# Reading a nanobody interface with a DUF2116 zinc-ribbon protein, mutation by mutation

The starting design was a 118-residue nanobody (VHH), modelled with all three CDR loops against a bacterial DUF2116 family Zn-ribbon domain-containing protein.

Target sequence: MKKCPVCESVIVGRTDKKFCSAKCKSVHQYETRQQTEAFYLEVDRQLKINRKILKTYNYKGYTTVRKSALLNDGFNPGFFTHYWKNSRGDVYFFVYDYGFLDLKKSGKNKYLIVQWQEYMRK

Starting nanobody: EVQLVESGGGLVQPGRSLTLSCAASGFTFSEYMMGWYRQAPGKQRELVAAIIADFTEYADSVKGRFTISRDNAKNSIYLQMNSLRPEDTALYYCAATEQEGRDEKTYWGQGTQVTVSS

Structure prediction before any mutation:
């Protein structure tokens, strides 16, 4: 007696049938991907969260924000897609089209939040 | 205490140039968005140019004619205004802007008058 691995209903039909329905087959395929690509999906999710947060704060162009405010919203500065370095060696980390720069000299632990500019393209 | 002092305004003929200066004190200059705003009689104050770190922004009406720059050693910003037009006539303000969370705080200078007239 074979049971569907998704809904546990008894499978009726051919001996090679693995799922009770196309719906359960699709659910299984989705769940398998979640298991085999867990780290990739974790990084992808955090990058999406980070971009949304940076975009929300950068509603007026260039903005300074305390790091604690971003962290409280779920921002993780260890997750970015690329960087741009100015002539002085300061590094802007970008999460796709929004970026952040650590303003270490402020004493208030702030980031500068920016949008990608065409002149930063190599 | 944040202080911003503008200078360099005056009366000039159309097509001529002026340089505005703003000396800043009382804060870490390089970490604020510094800018020039202007207000003509009967109009809202509008952004002319802004600079923070490696980024500049200009109003469409001044692109190609005006240039903002900064000197971090002198805690100063400048506005080079070329090809001046009568519609550039306004009181020009230096401003320093800080955002903390959702709170935006802008410090203003007293303004310097620029008049472009024949």
């Amino acid at each position: 007696m074979k049971k569907c691995p998704v809904c546990e209903s008894v499978i009726v039909g051919r001996t090679d049938k693995k799922f009770c329905s196309a719906k359960c087959k699709s659910v299984h395929q989705y769940e398998t991907r979640q298991q085999t690509e867990a780290f990739y999906l974790e990084v992808d999710r955090q990058l999406k969260i980070n971009r949304k947060i940076l975009k929300t704060y950068n509603y007026k162009g260039y903005t300074t924000v305390r790091k604690s405010a971003l962290l409280n919203d779920g921002f993780n500065p260890g997750f970015f897609t690329h960087y741009w370095k100015n002539s002085r060696g300061d590094v802007y980390f970008f999460v796709y089209d929004y970026g952040f720069l650590d303003l270490k000299k402020s004493g208030k632990n702030k980031y500068l939040i920016v949008q990608w500019q065409e002149y930063m393209r190599k | 205490e944040v202080q911003l002092v503008e200078s360099g305004g005056g009366l000039v003929q159309p097509g001529r140039s002026l340089t505005l200066s703003c000396a800043a004190s009382g804060f870490t200059f390089s970490e604020y968005m510094m800018g020039w705003y202007r207000q003509a009689p009967g109009k809202q104050r509008e952004l002319v140019a802004a600079i923070i770190a490696d980024f500049t922004e200009y109003a469409d009406s001044v692109k190609g004619r005006f240039t903002i720059s900064r000197d971090n050693a002198k805690n100063s910003i400048y506005l080079q205004m070329n090809s001046l037009r009568p519609e550039d006539t306004a009181l020009y303000y230096c401003a320093a802007t800080e955002q903390e969370g959702r709170d935006e705080k802008t410090y203003w200078g007293q303004g310097t008058q620029v008049t472009v007239s024949s």

Every structure and binding outcome here was computed, not measured. Numbering runs sequentially along each chain, without an antibody scheme.

The nanobody sat against strands and loops rich in basic and aromatic residues. In CDR1, Glu31 touched target Ser106. In CDR2, Ile52 and Phe55 lay on a patch including target Tyr62, Tyr92, Leu112 and Val114, while Asp54 paired with target Arg88. In CDR3, Glu98, Glu100 and Glu104 formed salt bridges with target Lys110, Arg66 and Lys60, respectively, and the backbone of Gln99 hydrogen-bonded to target Thr64.

## p.Glu57Arg

The p.Glu57Arg variant was one to drop, as it was predicted to bind worse than the start. Glu57, in CDR2, had only grazed target Tyr62, yet with arginine the nanobody could not be placed reliably. That faint contact does not explain the loss, though a positive charge may be unwelcome on so basic a surface.

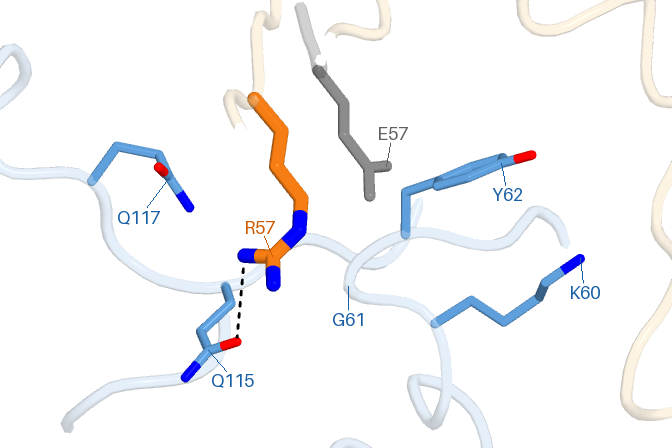
The p.Glu57Arg site with target Lys60 and Tyr62, showing the old side chain in gray, the new one in orange and target residues in blue. These views use one predicted model apiece and draw its polar contacts as dashes; a bond that most other predictions lack is treated as absent in the text.

## p.Glu100Trp

The predictions suggested that p.Glu100Trp would make the nanobody a weaker binder than the start. Glu100, in CDR3, had rested against target Arg66 and formed a salt bridge with it, whereas the variant had no dependable pose. A bulky, neutral indole probably fitted this polar spot poorly, and the mutation was dropped.

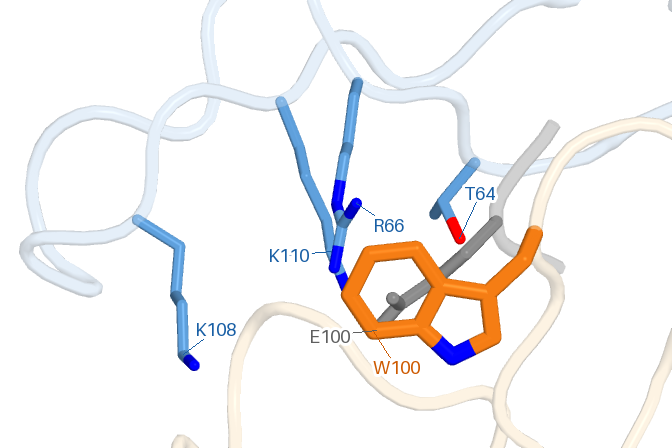
The p.Glu100Trp site with target Thr64, Arg66, Lys108 and Lys110.

## p.Asp54Phe

Predicted binding deteriorated sharply after p.Asp54Phe, so the start remained the best design so far. Asp54 had nestled against target Trp84, hydrogen-bonded to Asn86 and Tyr92, and paired with Arg88. The variant gave no trustworthy complex. Phenylalanine can supply neither the charge nor those hydrogen bonds, which likely mattered more than any chance to meet the nearby aromatic rings.

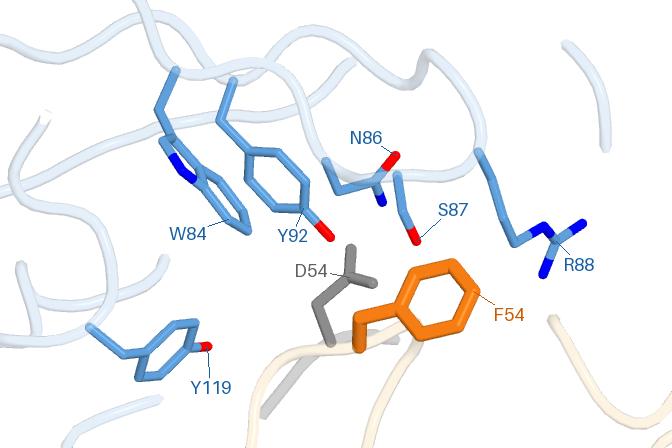
The p.Asp54Phe site with target Trp84, Asn86, Arg88 and Tyr92.

## p.Glu100Asp

The p.Glu100Asp variant looked, in the model, like a better binder than the start and was carried forward. Aspartate kept the packing and salt bridge with target Arg66 and added a hydrogen bond to that residue's backbone. Being one methylene shorter apparently put the carboxylate where it could engage both side chain and main chain.

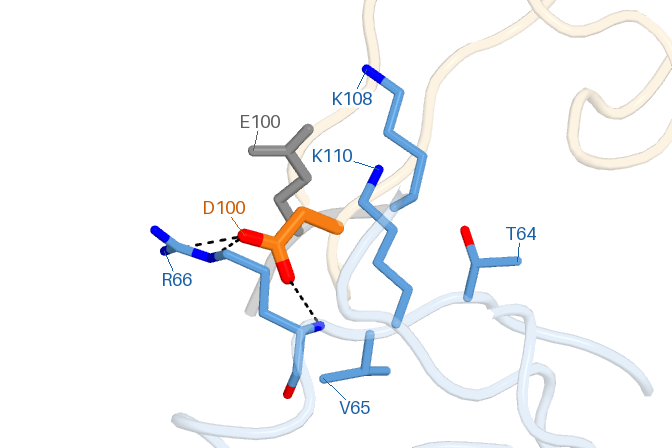
The p.Glu100Asp site with target Thr64, Val65 and Arg66.

## p.Arg102Leu

The p.Arg102Leu variant was discarded, with weaker predicted binding than the best design so far. Both residues at this CDR3 position leaned on target Tyr59, and the backbone of binder Gly101 even gained a hydrogen bond to target Thr63. The contacts do not account for the decline.

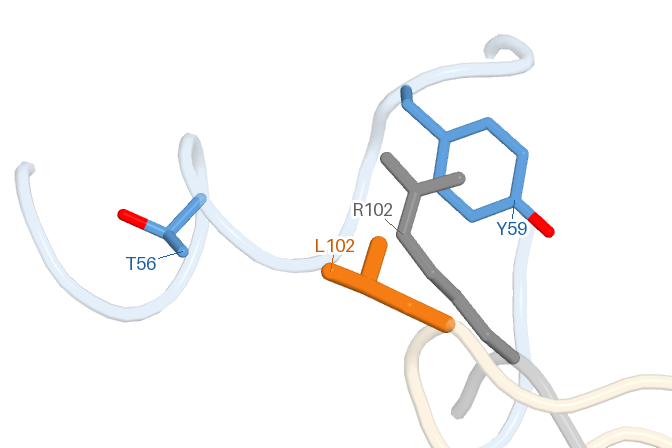
The p.Arg102Leu site with target Thr56 and Tyr59.

## p.Glu98Asp

The p.Glu98Asp mutation was expected to make binding stronger than in the best design so far, and it was kept alongside Asp100. In this background, either acid formed salt bridges from CDR3 to target Lys108 and Lys110. Meanwhile, binder Thr28 and Glu31 lost their packing against target Ser106, and the backbone of binder Asp54 lost its hydrogen bond to target Tyr119. Nothing in those contacts explains the gain.

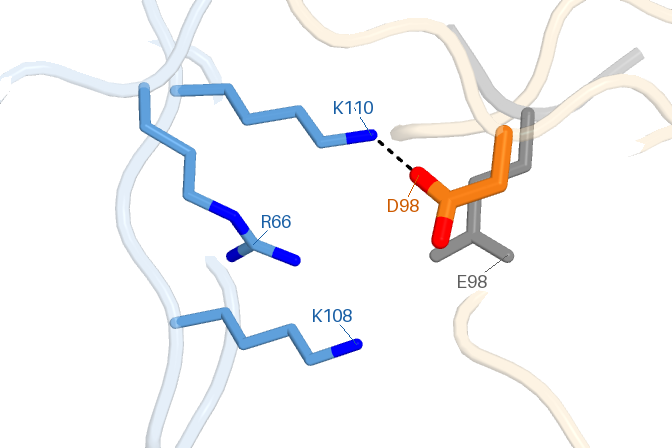
The p.Glu98Asp site with target Arg66, Lys108 and Lys110.

## p.Glu31Lys and p.Glu57Asn

Modelled binding fell steeply after p.Glu31Lys and p.Glu57Asn, and neither was retained. Binder Glu31 had been lying against target Lys105, and binder Glu57 had been hydrogen-bonding to target Tyr62. The double mutant could not be positioned with confidence. Repulsion from the target's lysine-rich loop is plausible, as is loss of the tyrosine bond, but this design cannot separate them.

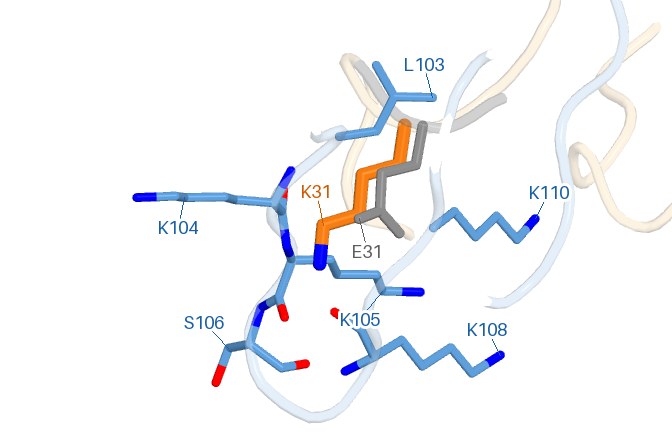
The p.Glu31Lys mutation laid onto the earlier design's pose, with target Lys104, Lys105, Lys108 and Lys110.

## p.Glu31Arg

The p.Glu31Arg variant looked like a far worse binder than the best design so far in the predictions, and was set aside. Where glutamate had contacted target Lys105, arginine left no credible pose. Binder Glu57 was intact this time, so changing position 31 alone was enough for a large loss. That supports the inference that the nearby target lysines repel a positive side chain.

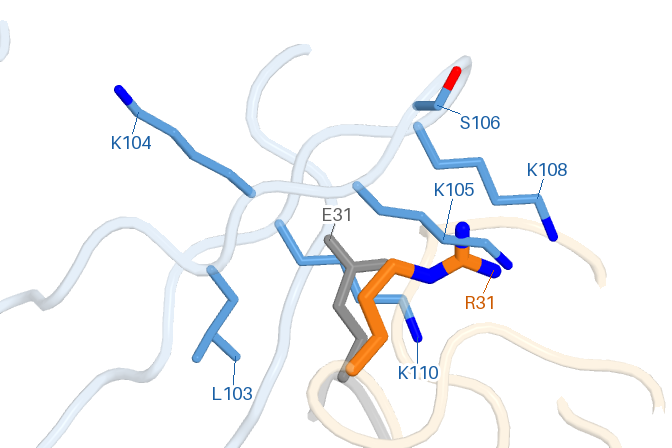
The p.Glu31Arg mutation laid onto the earlier design's pose, with target Lys104, Lys105, Ser106 and Lys110.

## p.Ser30Glu and p.Met33Ile

The variant combining p.Ser30Glu and p.Met33Ile was a keeper, predicted to bind better than the best design so far. In CDR1, Ser30 had only brushed target Leu103 and Lys104, while glutamate lay against Lys104 and formed a salt bridge with it. Ile33 made less contact with target Tyr62 than methionine had.

Elsewhere, binder Ile52 reached target Leu103, and binder Gln99 exchanged a hydrogen bond to target Tyr59 for one to Thr64. The new charge pair is an attractive explanation, but neither mutation was tried alone. Both went forward with Asp98 and Asp100.

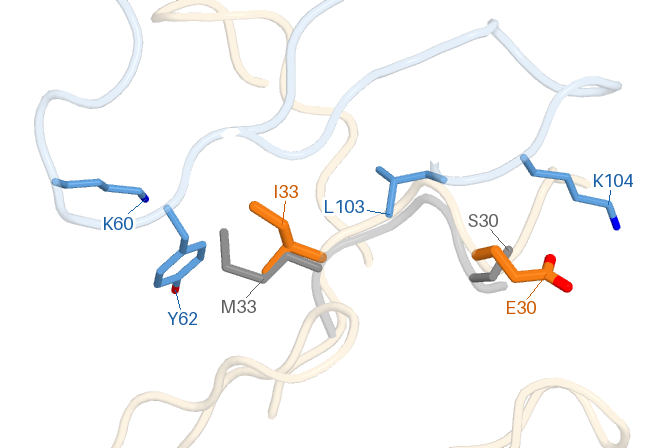
The p.Ser30Glu and p.Met33Ile sites with target Tyr62, Leu103 and Lys104.

## p.Phe55Ile

The p.Phe55Ile mutation was predicted to leave binding about level with the best design so far, so phenylalanine stayed. Isoleucine preserved the CDR2 contacts with target Tyr62 and Val114 but gave up Tyr92. This patch seems to accept a smaller hydrophobic group in place of the ring.

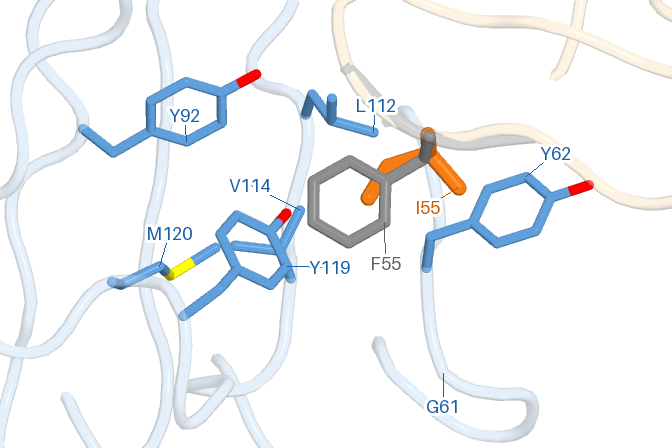
The p.Phe55Ile site with target Tyr62, Tyr92 and Val114.

## p.Glu31Gln

Computed binding remained comparable after p.Glu31Gln, which was not adopted. By now, binder Glu31 was hydrogen-bonding to the backbone of target Asn109 and Lys110. Glutamine bonded to the backbone of Lys105 and Lys110 and rested on Leu103, suggesting that a neutral polar group can serve here. Binder Glu30 also lost its salt bridge with target Lys104 at no evident net cost, a reason not to overrate that pair.

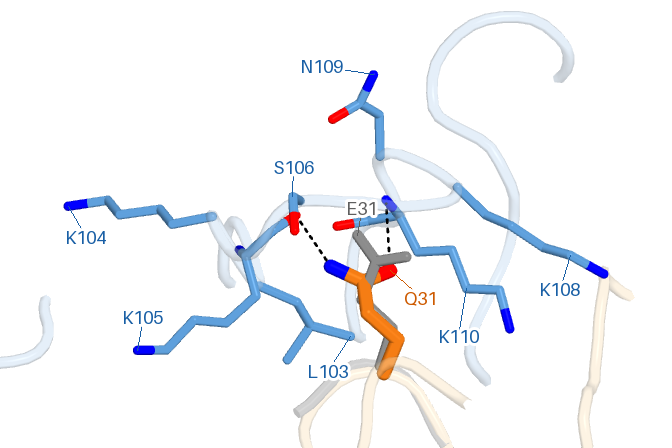
The p.Glu31Gln site with target Leu103, Lys105, Asn109 and Lys110.

## p.Asp100Tyr

As modelled, the p.Asp100Tyr variant looked like a much poorer binder than the best design so far and was rejected. Aspartate had held both the side chain and backbone of target Arg66, while tyrosine yielded no reliable arrangement. As with tryptophan, a large ring probably could not reproduce that close polar fit.

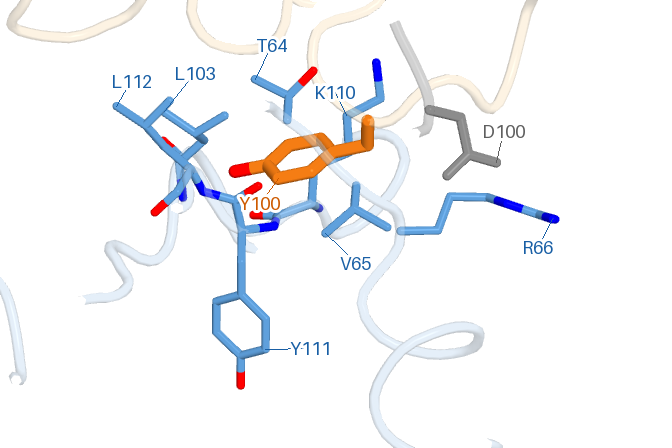
The p.Asp100Tyr mutation laid onto the earlier design's pose, with target Thr64, Val65 and Arg66.

## p.Asp100Phe and p.Gly101Asp

The variant carrying p.Asp100Phe and p.Gly101Asp was another to drop, with lower predicted binding than the best design so far. Phe100 still touched target Arg66, but without the salt bridge or backbone hydrogen bond. Binder Gly101 had made a main-chain hydrogen bond with target Thr64, whereas Asp101 merely skimmed target Tyr57 and Ala69. The backbone of binder Gln99 also lost its bond to Thr64. CDR3 seems to have loosened from the target strand, though either mutation could be responsible.

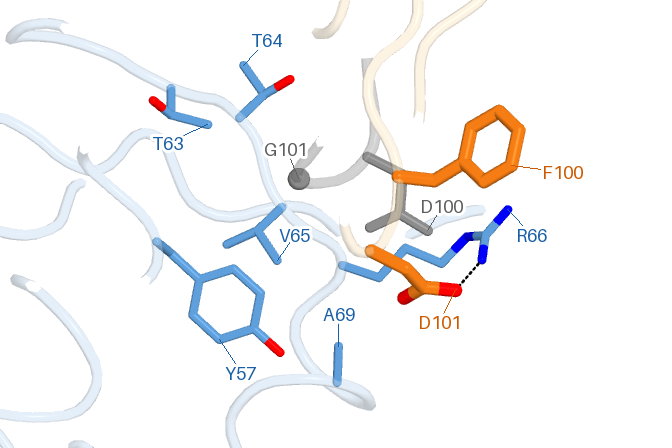
The p.Asp100Phe and p.Gly101Asp sites with target Tyr57, Thr64, Arg66 and Ala69.

## p.Asp100Glu

Restoring glutamate through p.Asp100Glu was expected to weaken binding relative to the best design so far, so aspartate stayed. The salt bridge with target Arg66 survived, but the hydrogen bond to its backbone disappeared, as did the hydrogen bonds between binder Glu31 and target Lys110. With charge unchanged, this again pointed to side-chain length.

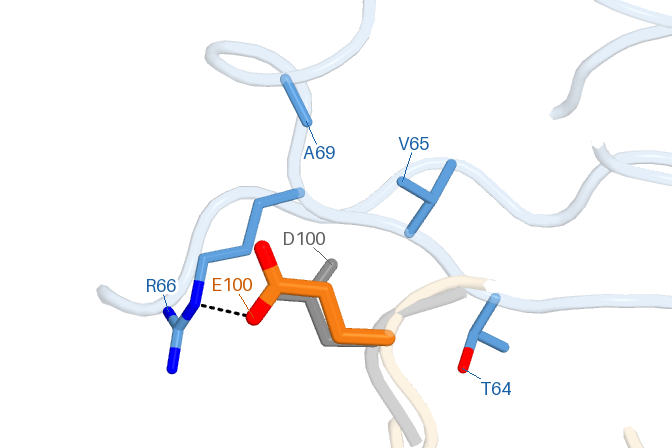
The p.Asp100Glu site with target Thr64, Val65 and Arg66.

## p.Phe55Leu and p.Asp100Ser

Predicted binding held roughly steady after p.Phe55Leu and p.Asp100Ser, and the pair was not taken forward. Leu55 kept contact with target Tyr62 and traded Tyr92 and Val114 for Leu112. Ser100 lacked the salt bridge but still touched target Arg66 and hydrogen-bonded to its backbone. A short side chain making that bond may therefore matter more than charge, although leucine could have masked a cost.

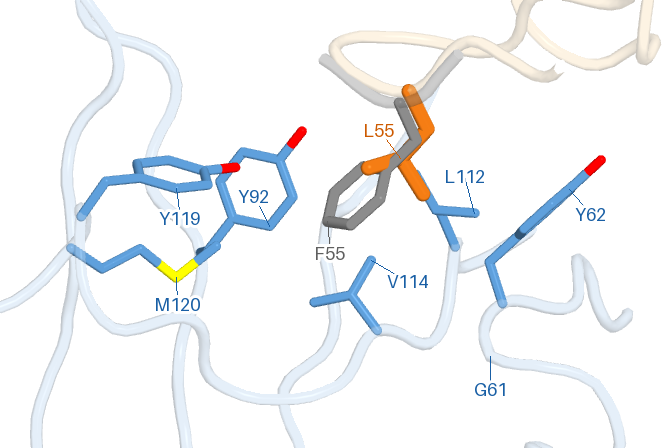
The p.Phe55Leu site with target Tyr62, Tyr92, Leu112 and Val114.

## p.Thr28Tyr

The p.Thr28Tyr variant looked neither better nor worse than the best design so far in computed binding, and threonine was retained. This CDR1 position switched from touching target Lys104 to touching Ser106 and Gly107. Binder Glu30 lost its salt bridge but met target Lys105, while binder Ile52 lost contact with target Thr64 and Leu103. The gains and losses may have cancelled.

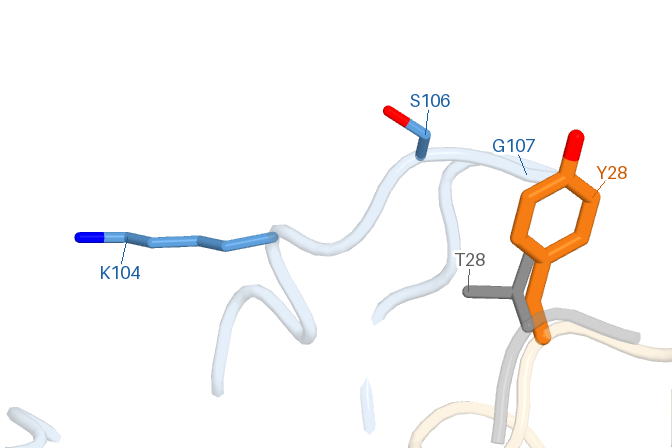
The p.Thr28Tyr site with target Lys104, Ser106 and Gly107.

## p.Arg102Phe

The p.Arg102Phe variant brought no real predicted gain or loss, leaving the best design so far unchanged. Phenylalanine kept the contact with target Tyr59 and spread onto Thr56 and Tyr57. Since leucine had fared worse in an earlier background, a flat group such as a ring or guanidinium may suit this spot, with positive charge optional.

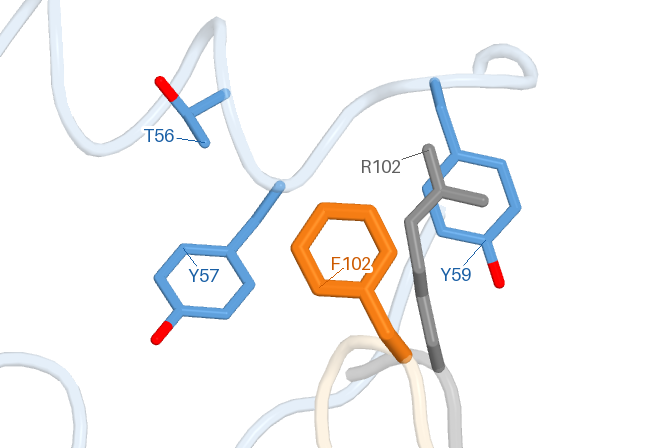
The p.Arg102Phe site with target Thr56, Tyr57 and Tyr59.

## p.Gln99Met

The p.Gln99Met mutation was predicted to render the nanobody a weaker binder than the best design so far and was dropped. Methionine kept the packing against target Thr63 and the bonds from its own backbone to target Thr64 and Lys110, and it also reached Lys60. However, it could not replace the glutamine amide's hydrogen bonds to the side chain and backbone of Thr64. Their loss, along with reduced packing by binder Ile52, probably outweighed the new contacts.

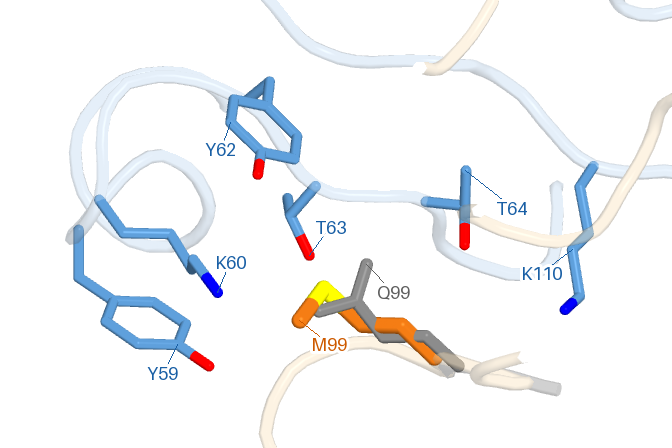
The p.Gln99Met site with target Lys60, Thr63, Thr64 and Lys110.

## The resulting design and what this target wants

The best design overall carried p.Ser30Glu, p.Met33Ile, p.Glu98Asp and p.Glu100Asp. It was predicted to bind far better than the start, with a confidently modelled interface.

Final nanobody: EVQLVESGGGLVQPGRSLTLSCAASGFTFEEYIMGWYRQAPGKQRELVAAIIADFTEYADSVKGRFTISRDNAKNSIYLQMNSLRPEDTALYYCAATDQDGRDEKTYWGQGTQVTVSS

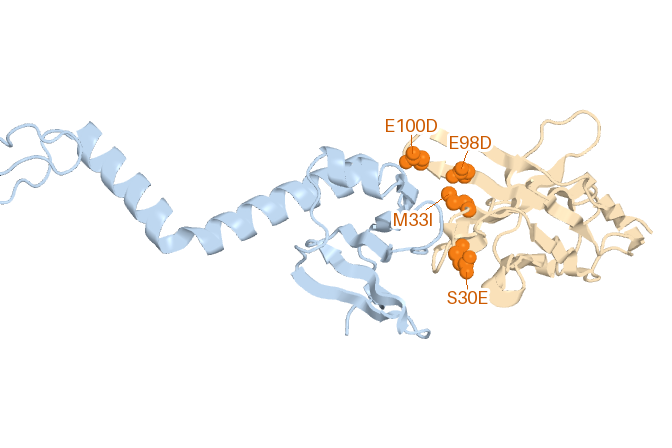
The whole final complex, with the target in pale blue, the binder in pale orange and side chains that differ from the start as orange spheres.

The predictions favor a CDR3 that hydrogen-bonds closely to the target strand around Thr64 and Arg66. On the binder, that means glutamine at 99 and a short polar residue at 100, with aspartate the best supported, beside the main-chain bond from Gly101. Acids flank this stretch, with Asp98 meeting target Lys110 and Glu104 meeting Lys60. Arginine or phenylalanine at 102 can cover target Tyr59.

In CDR2, they favor Asp54 against target Asn86, Arg88 and Tyr92, hydrophobic residues at 52 and 55, and Glu57 beside target Tyr62. Position 55 allows some freedom of shape. In CDR1, they favor Glu30 together with Ile33, and glutamate or glutamine at 31 facing the target's lysine-rich loop.

The binder changes to avoid, on these predictions, are positive charges at 31 or 57, aromatic rings at 54 or 100, methionine at 99 and leucine at 102. Overall, the modelled surface prefers acidic and polar side chains of suitable length around a modest hydrophobic patch.